Researcher: A tryptophan, flanked by arginines, stands out on a largely helical face of the bacterial ribonuclease VapC. That face is the target site, and the binder is a nanobody.

The target sequence is: MYLVDTDVISEARKGADGNAGVQSFFAQAARSQAQLYLSAITIGELRQGVERIRHRGDRMQAQRLERWLLRLTVAYADRILPLDEETAQVWGRLRVPNPENPLEKQIAATALIHELTVVTRNVDHLAPTGVRVVNPFT

The starting nanobody is: QVQLVESGGGLVQAGGSLRLSCAASGFIVSNYVTYWYRQAPGKEREWVAAIAAGSDRTEYADSVKGRFTISRDNAKNTVYLQMNSLKPEDTAVYYCYVFLGVEYWGQGTQVTVSA

Predicted starting complex, target first:
Amino acid sequence: MYLVDTDVISEARKGADGNAGVQSFFAQAARSQAQLYLSAITIGELRQGVERIRHRGDRMQAQRLERWLLRLTVAYADRILPLDEETAQVWGRLRVPNPENPLEKQIAATALIHELTVVTRNVDHLAPTGVRVVNPFT
Amino acid sequence: QVQLVESGGGLVQAGGSLRLSCAASGFIVSNYVTYWYRQAPGKEREWVAAIAAGSDRTEYADSVKGRFTISRDNAKNTVYLQMNSLKPEDTAVYYCYVFLGVEYWGQGTQVTVSA
């Protein structure tokens, strides 16, 4: 069971122009019917990306990404995991003694609570948390 | 490799019928919701129909209800769109779509309905 990080889902949106390892990860997940989850934090990061593009005036791209984000959130509806109280307790523990990378540590806390493997390029940021990590970009 | 290949498009007179096919490979199609979308020239791609994962529940856009039927043949790993009582406004490229953690689109098949 996997928690898919923002960089992976963003790369996958590129389709055939995207990273081959990321494409292979999703093809294998489909064949095996693997359970795939997103964090609510990832939804927030994707929304931020759409708003940055809108702010710089690229309205056509912002609209395309807006529609993509809507389809994504509908398709993942019951598999978008919140930062609830139990997860927030783990997140607090992960920030002592090192408070750096708090968003990555929210992803890690979510994965630890739900016993998920994080799928991301950011292995080094997550290594200290003890969460299982796969980098499909390789 | 996940692939969707549409076929069965063509030229048909108003009031006629066509049956579109979406042949899926690289995954079991009945495990996922399958959608038909269409895109007319100069317009945005719009949803047409859907068939549920694991059951025969179907949903349709208002513009096609009663005229179009989505179905699935699990032995052939294929989804169909039966289009009856076709109108010129049904003229579009029709796309098969699934979501398998990410989006997959077919290349599309052209349907042209002449008056």

How do they meet?

Modeller: Every structure and outcome here is a computer prediction, and none is a measurement. Numbering is sequential along each chain and follows no antibody scheme. In the binder's CDR3 loop, F99 through E103 lie against target A12, F26, A30 and the helix running from W68 to Y76. Binder Y32 reaches target A30 from CDR1, and the framework's E44 pairs with target Q63 and R67.

Researcher: The first trial is G101A, in CDR3. What does an added methyl group do?

Modeller: It ranks lower than the start. The backbone of G101 hydrogen-bonds to target Y76, and with alanine the nanobody has no reliable placement. The loop may need glycine's small size or its backbone freedom.

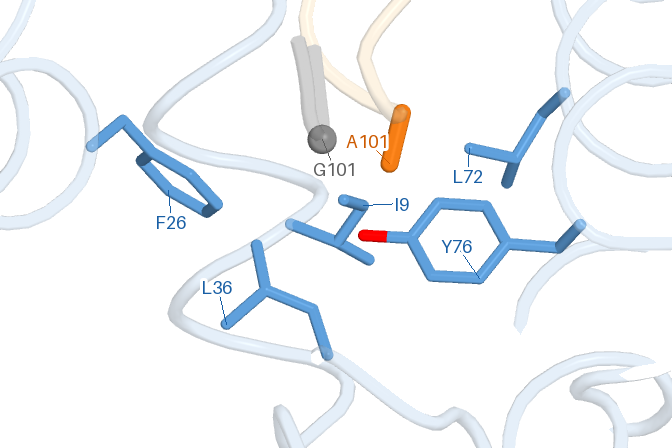
G101A is laid onto the earlier design's pose, with the old side chain gray, the new one orange and target residues, including F26 and Y76, blue. Each close-up shows one of several predicted models, with close polar atoms joined by dashes; the discussion ignores those that don't recur across predictions.

Researcher: What about E103Q, further along the loop?

Modeller: Computed binding goes down. E103 rests against target W68 and forms a salt bridge with target R71, while the variant's position is uncertain. Glutamine keeps roughly the same shape, so the lost negative charge is the likely cause.

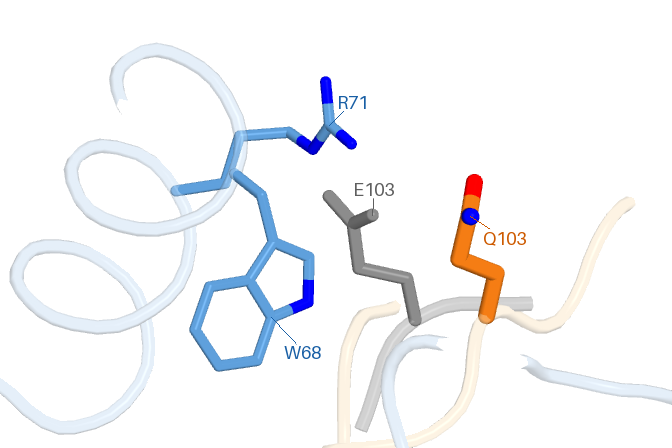
E103Q is shown with target W68 and R71.

Researcher: How does V102F, between those positions, fare?

Modeller: It is predicted to impair binding. Valine fits against target A12 and F26, but phenylalanine yields no dependable complex. Both are hydrophobic, which suggests the ring is the wrong size or shape for that space.

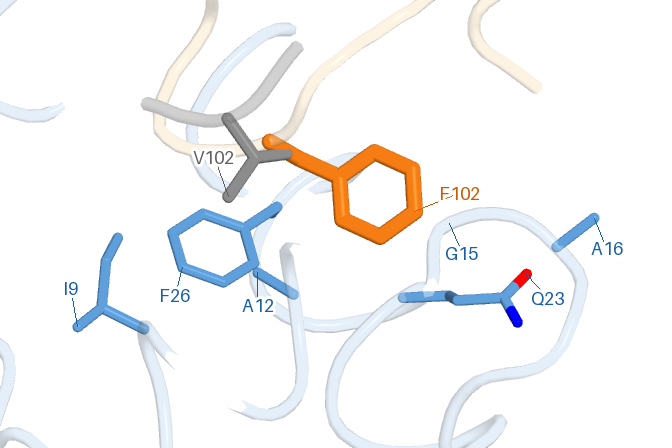
V102F appears among target A12, Q23 and F26.

Researcher: And removing that side chain, with V102G?

Modeller: That also ranks lower. Glycine has nothing to replace valine's contact with target A12 and F26, and no clear binding arrangement emerges. The patch probably needs some hydrophobic bulk, and glycine may also loosen the loop.

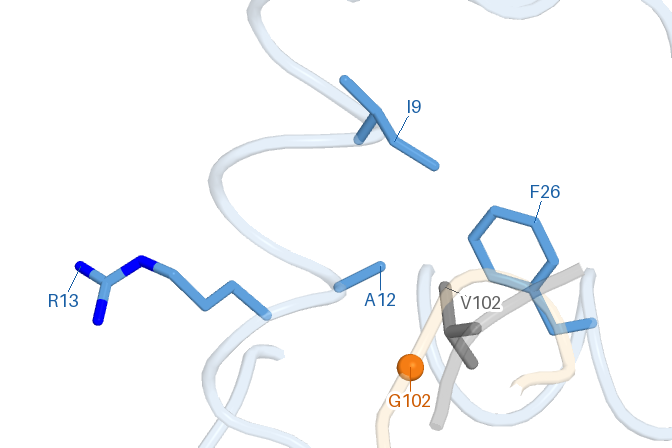
V102G is shown near target A12, R13 and F26.

Researcher: What happens with S30Y, in CDR1?

Modeller: It is predicted to be harmless, ranking about the same, and is not carried forward. Neither serine nor tyrosine touches the target consistently, which may be why the difference matters so little.

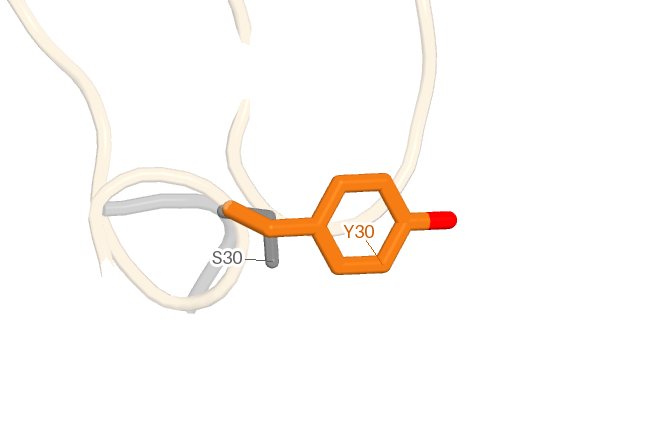
S30Y is shown with no target residue close enough to draw.

Researcher: Back in CDR3, what does F99D do?

Modeller: The modelled interface deteriorates. F99 lies on target L72, A75 and Y76, whereas the aspartate variant cannot be placed with confidence. Burying a charge against this mostly nonpolar surface is probably costly.

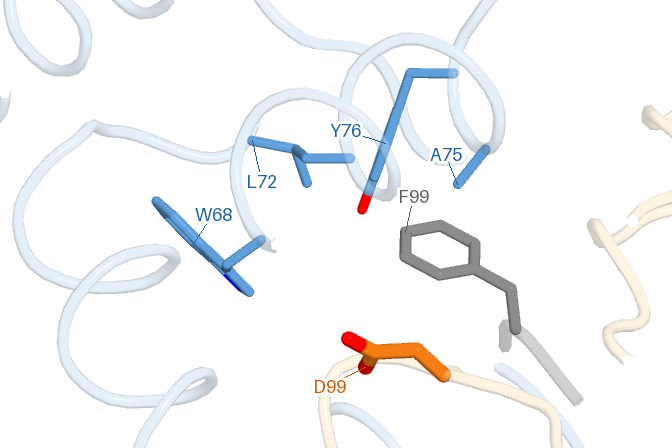
F99D is drawn beside target W68, L72, A75 and Y76.

Researcher: How about Y32W, exchanging aromatics in CDR1?

Modeller: This substitution is predicted to be harmful. Y32 hydrogen-bonds to the backbone of target A30, and tryptophan leaves the docking unresolved. Its larger ring system may be hard to accommodate.

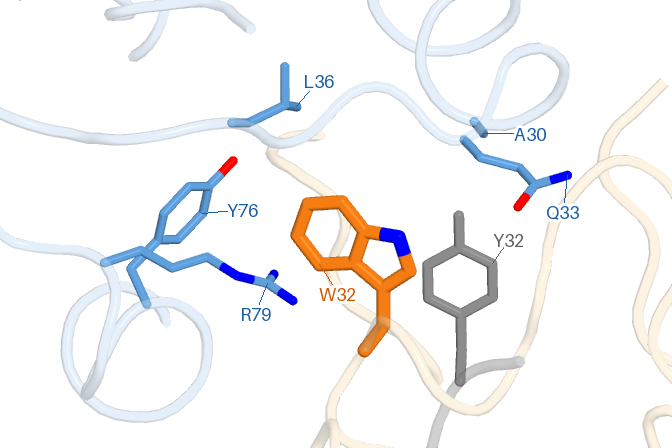
Y32W appears with target A30, Q33 and Y76.

Researcher: What does V102Y give in CDR3?

Modeller: Computed binding drops. Valine's fit against target A12 and F26 gives way to an uncertain arrangement. Taken with phenylalanine, this suggests that aromatic rings suit the position poorly, with or without a hydroxyl.

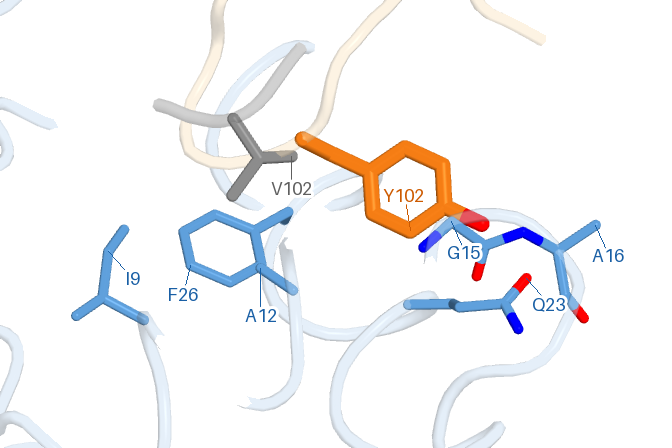
V102Y is shown among target A12, G15, Q23 and F26.

Researcher: And G101T, next door?

Modeller: It ranks below the start. No trustworthy placement remains to show whether the backbone bond to target Y76 survives. Threonine branches close to the main chain, which could crowd the contact or restrict the loop.

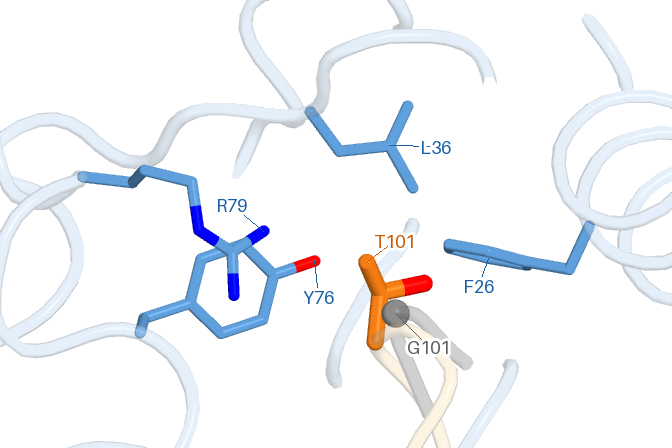
G101T is laid onto the earlier design's pose near target F26, L36, Y76 and R79.

Researcher: What about a hydrophobic side chain there, G101L?

Modeller: It too is predicted to impair binding. Glycine's bond to target Y76 is replaced by no reliable contacts, despite the nonpolar target residues nearby. Alanine, threonine and leucine all rank lower, so glycine's compactness or flexibility seems to matter. The start remains the best design so far.

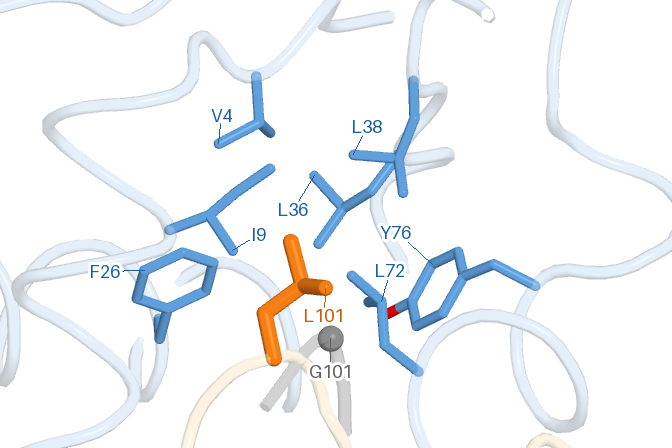
G101L is drawn with target residues including F26, L36, L72 and Y76.

Researcher: How does the CDR3 substitution F99I compare?

Modeller: It ranks far higher and becomes the best design so far. Phenylalanine touches target L72, A75 and Y76, while isoleucine keeps only L72. Elsewhere, however, binder V33 gains contact with target A75, binder Y35 hydrogen-bonds to the backbone of target R71, and binder Y37 leans on that arginine. My inference is that a smaller side chain that stays hydrophobic, unlike aspartate, lets the neighbouring binder surface settle onto the helix.

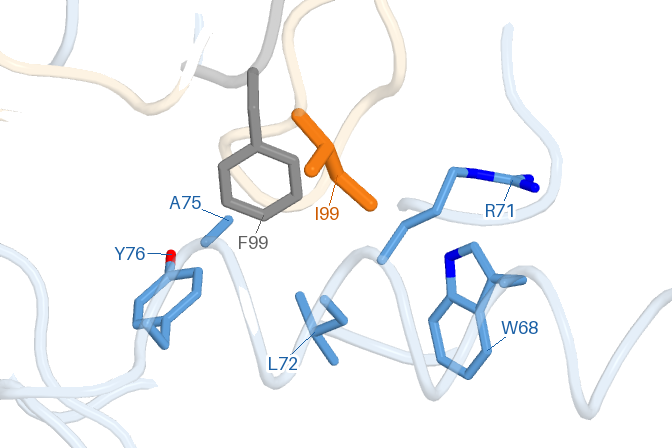
F99I is shown against target R71, L72, A75 and Y76.

Researcher: With I99 in place, what does V33P do in CDR1?

Modeller: The modelled interface deteriorates sharply, so valine stays. V33 touches target A75, and the proline variant has no convincing bound position. Proline restricts the backbone and lacks an amide hydrogen, either of which could distort this stretch.

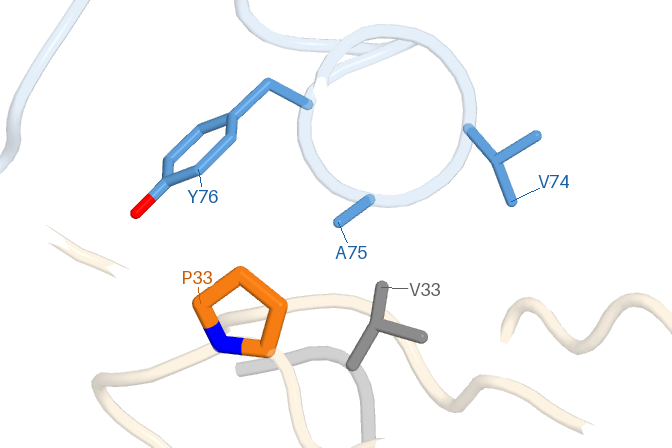
V33P appears beside target V74, A75 and Y76.

Researcher: What about shortening a CDR3 side chain with L100V?

Modeller: Computed binding goes up, and the substitution is kept. In the I99 design, L100 touches target A30 and its backbone hydrogen-bonds to target Y76. Valine retains both and adds target F26, while binder Y32 gains packing against target A30. There are losses too: binder V33 leaves target A75, binder Y35 loses its bond to target R71, and binder V102 leaves target Q23. A snugger fit around F26 and A30 may outweigh them.

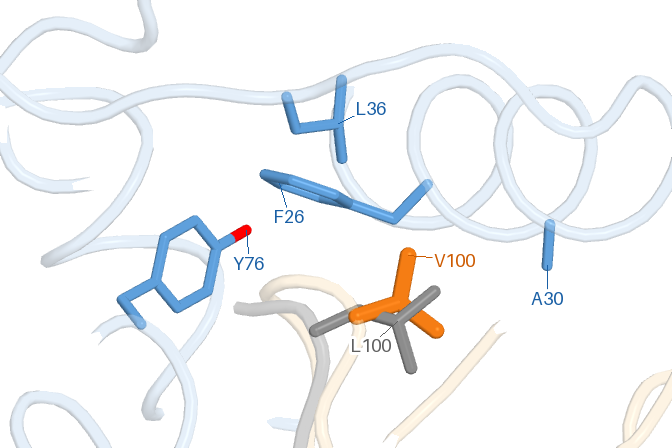
L100V is shown with target F26, A30, L36 and Y76.

Researcher: On that background, how does Y35M fare in CDR1?

Modeller: It is predicted to be helpful and joins the best design so far. Tyrosine touches target V74, whereas methionine covers both V74 and A75. Binder V33 regains target A75, binder R57 in CDR2 forms a salt bridge with target D78, and binder Y32 bonds to the backbone of target A34. A flexible nonpolar chain may follow the helix better than a rigid ring, allowing its neighbours to approach.

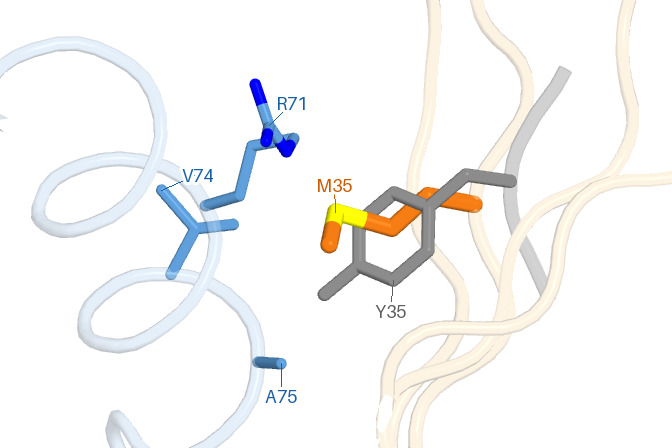
Y35M is drawn next to target R71, V74 and A75.

Researcher: The next trial combines Y32F in CDR1 with V102I in CDR3. What is the result?

Modeller: The modelled interface improves, and both are carried forward. F32 still rests on target A30 but lacks tyrosine's hydrogen bonds to the backbone of target A29 and A34. I102 keeps target A12 and F26 and also reaches Q23. Binder I28 and N31 let go of target Q33, with I28 gaining a backbone-to-backbone bond to target A30 and N31 a bond to the backbone of target S32. Isoleucine may fill its patch without a ring's bulk, and CDR1 may reseat, but neither substitution can be credited alone.

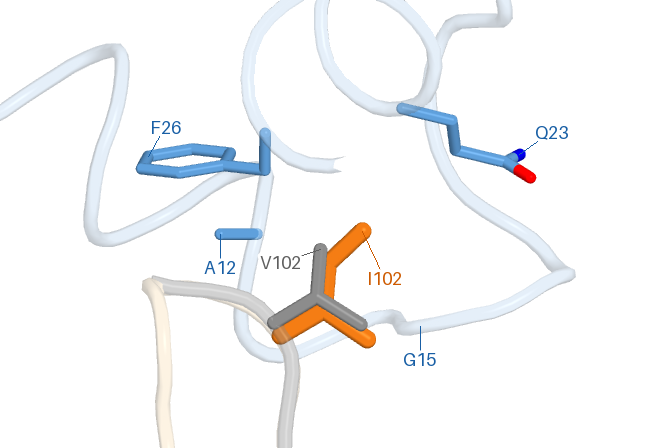
V102I is shown among target A12, G15, Q23 and F26.

Researcher: What does M35Y, restoring the CDR1 tyrosine, do in this setting?

Modeller: It ranks far lower, so methionine stays. Both side chains touch target V74 and A75, so their own contacts do not explain the drop. However, binder V33 loses target A75, and binder R57 loses its salt bridge with target D78. These contacts arrive with methionine and leave with it, suggesting that the ring holds nearby binder residues away from the target.

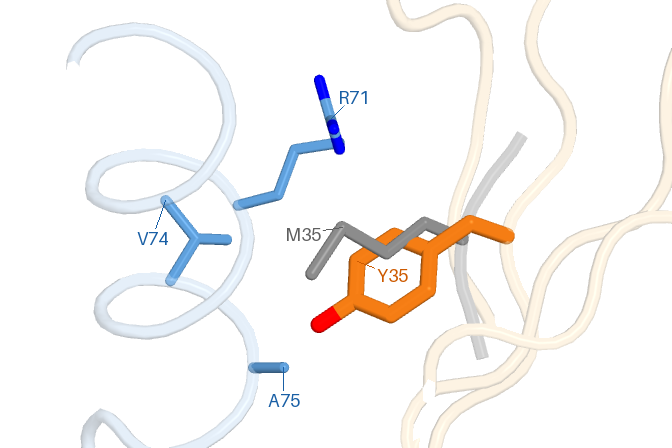
M35Y appears beside target R71, V74 and A75.

Researcher: Which design is best overall?

Modeller: The one carrying Y32F, Y35M, F99I, L100V and V102I. It ranks far higher than the start, and its interface is predicted with confidence.

Its sequence is: QVQLVESGGGLVQAGGSLRLSCAASGFIVSNFVTMWYRQAPGKEREWVAAIAAGSDRTEYADSVKGRFTISRDNAKNTVYLQMNSLKPEDTAVYYCYVIVGIEYWGQGTQVTVSA

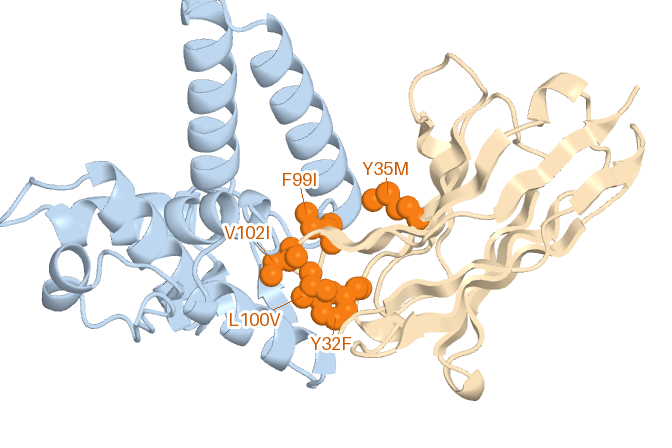
The whole final complex is shown with the target pale blue, the binder pale orange and the side chains that differ from the start as orange spheres.

Researcher: So what does this target want from a binder?

Modeller: The predictions favor a CDR3 with compact, branched hydrophobic side chains: I99 on target L72, V100 on target F26 and A30, and I102 on target A12, Q23 and F26. They favor glycine at binder position 101, a backbone hydrogen bond from the loop to target Y76, and a negative charge at 103 beside target W68 and R71.

Around that core, they favor binder V33 and a flexible M35 on the target's V74 and A75 patch, with a single aromatic ring at binder position 32 against target A30. F32 and I102 are supported only as a pair. In the final model, binder Y37, Y97 and W105 also gather around target R71, while binder E44 and R57 pair with target R67 and D78 respectively, though no trial alters those residues.

The predictions argue against replacing the binder's G101, neutralizing E103, or using aspartate or phenylalanine at 99, an aromatic or glycine at 102, tryptophan at 32, proline at 33 or tyrosine at 35. On this helical face, they tend to favor moderately sized side chains that leave room for neighbouring residues to make contact.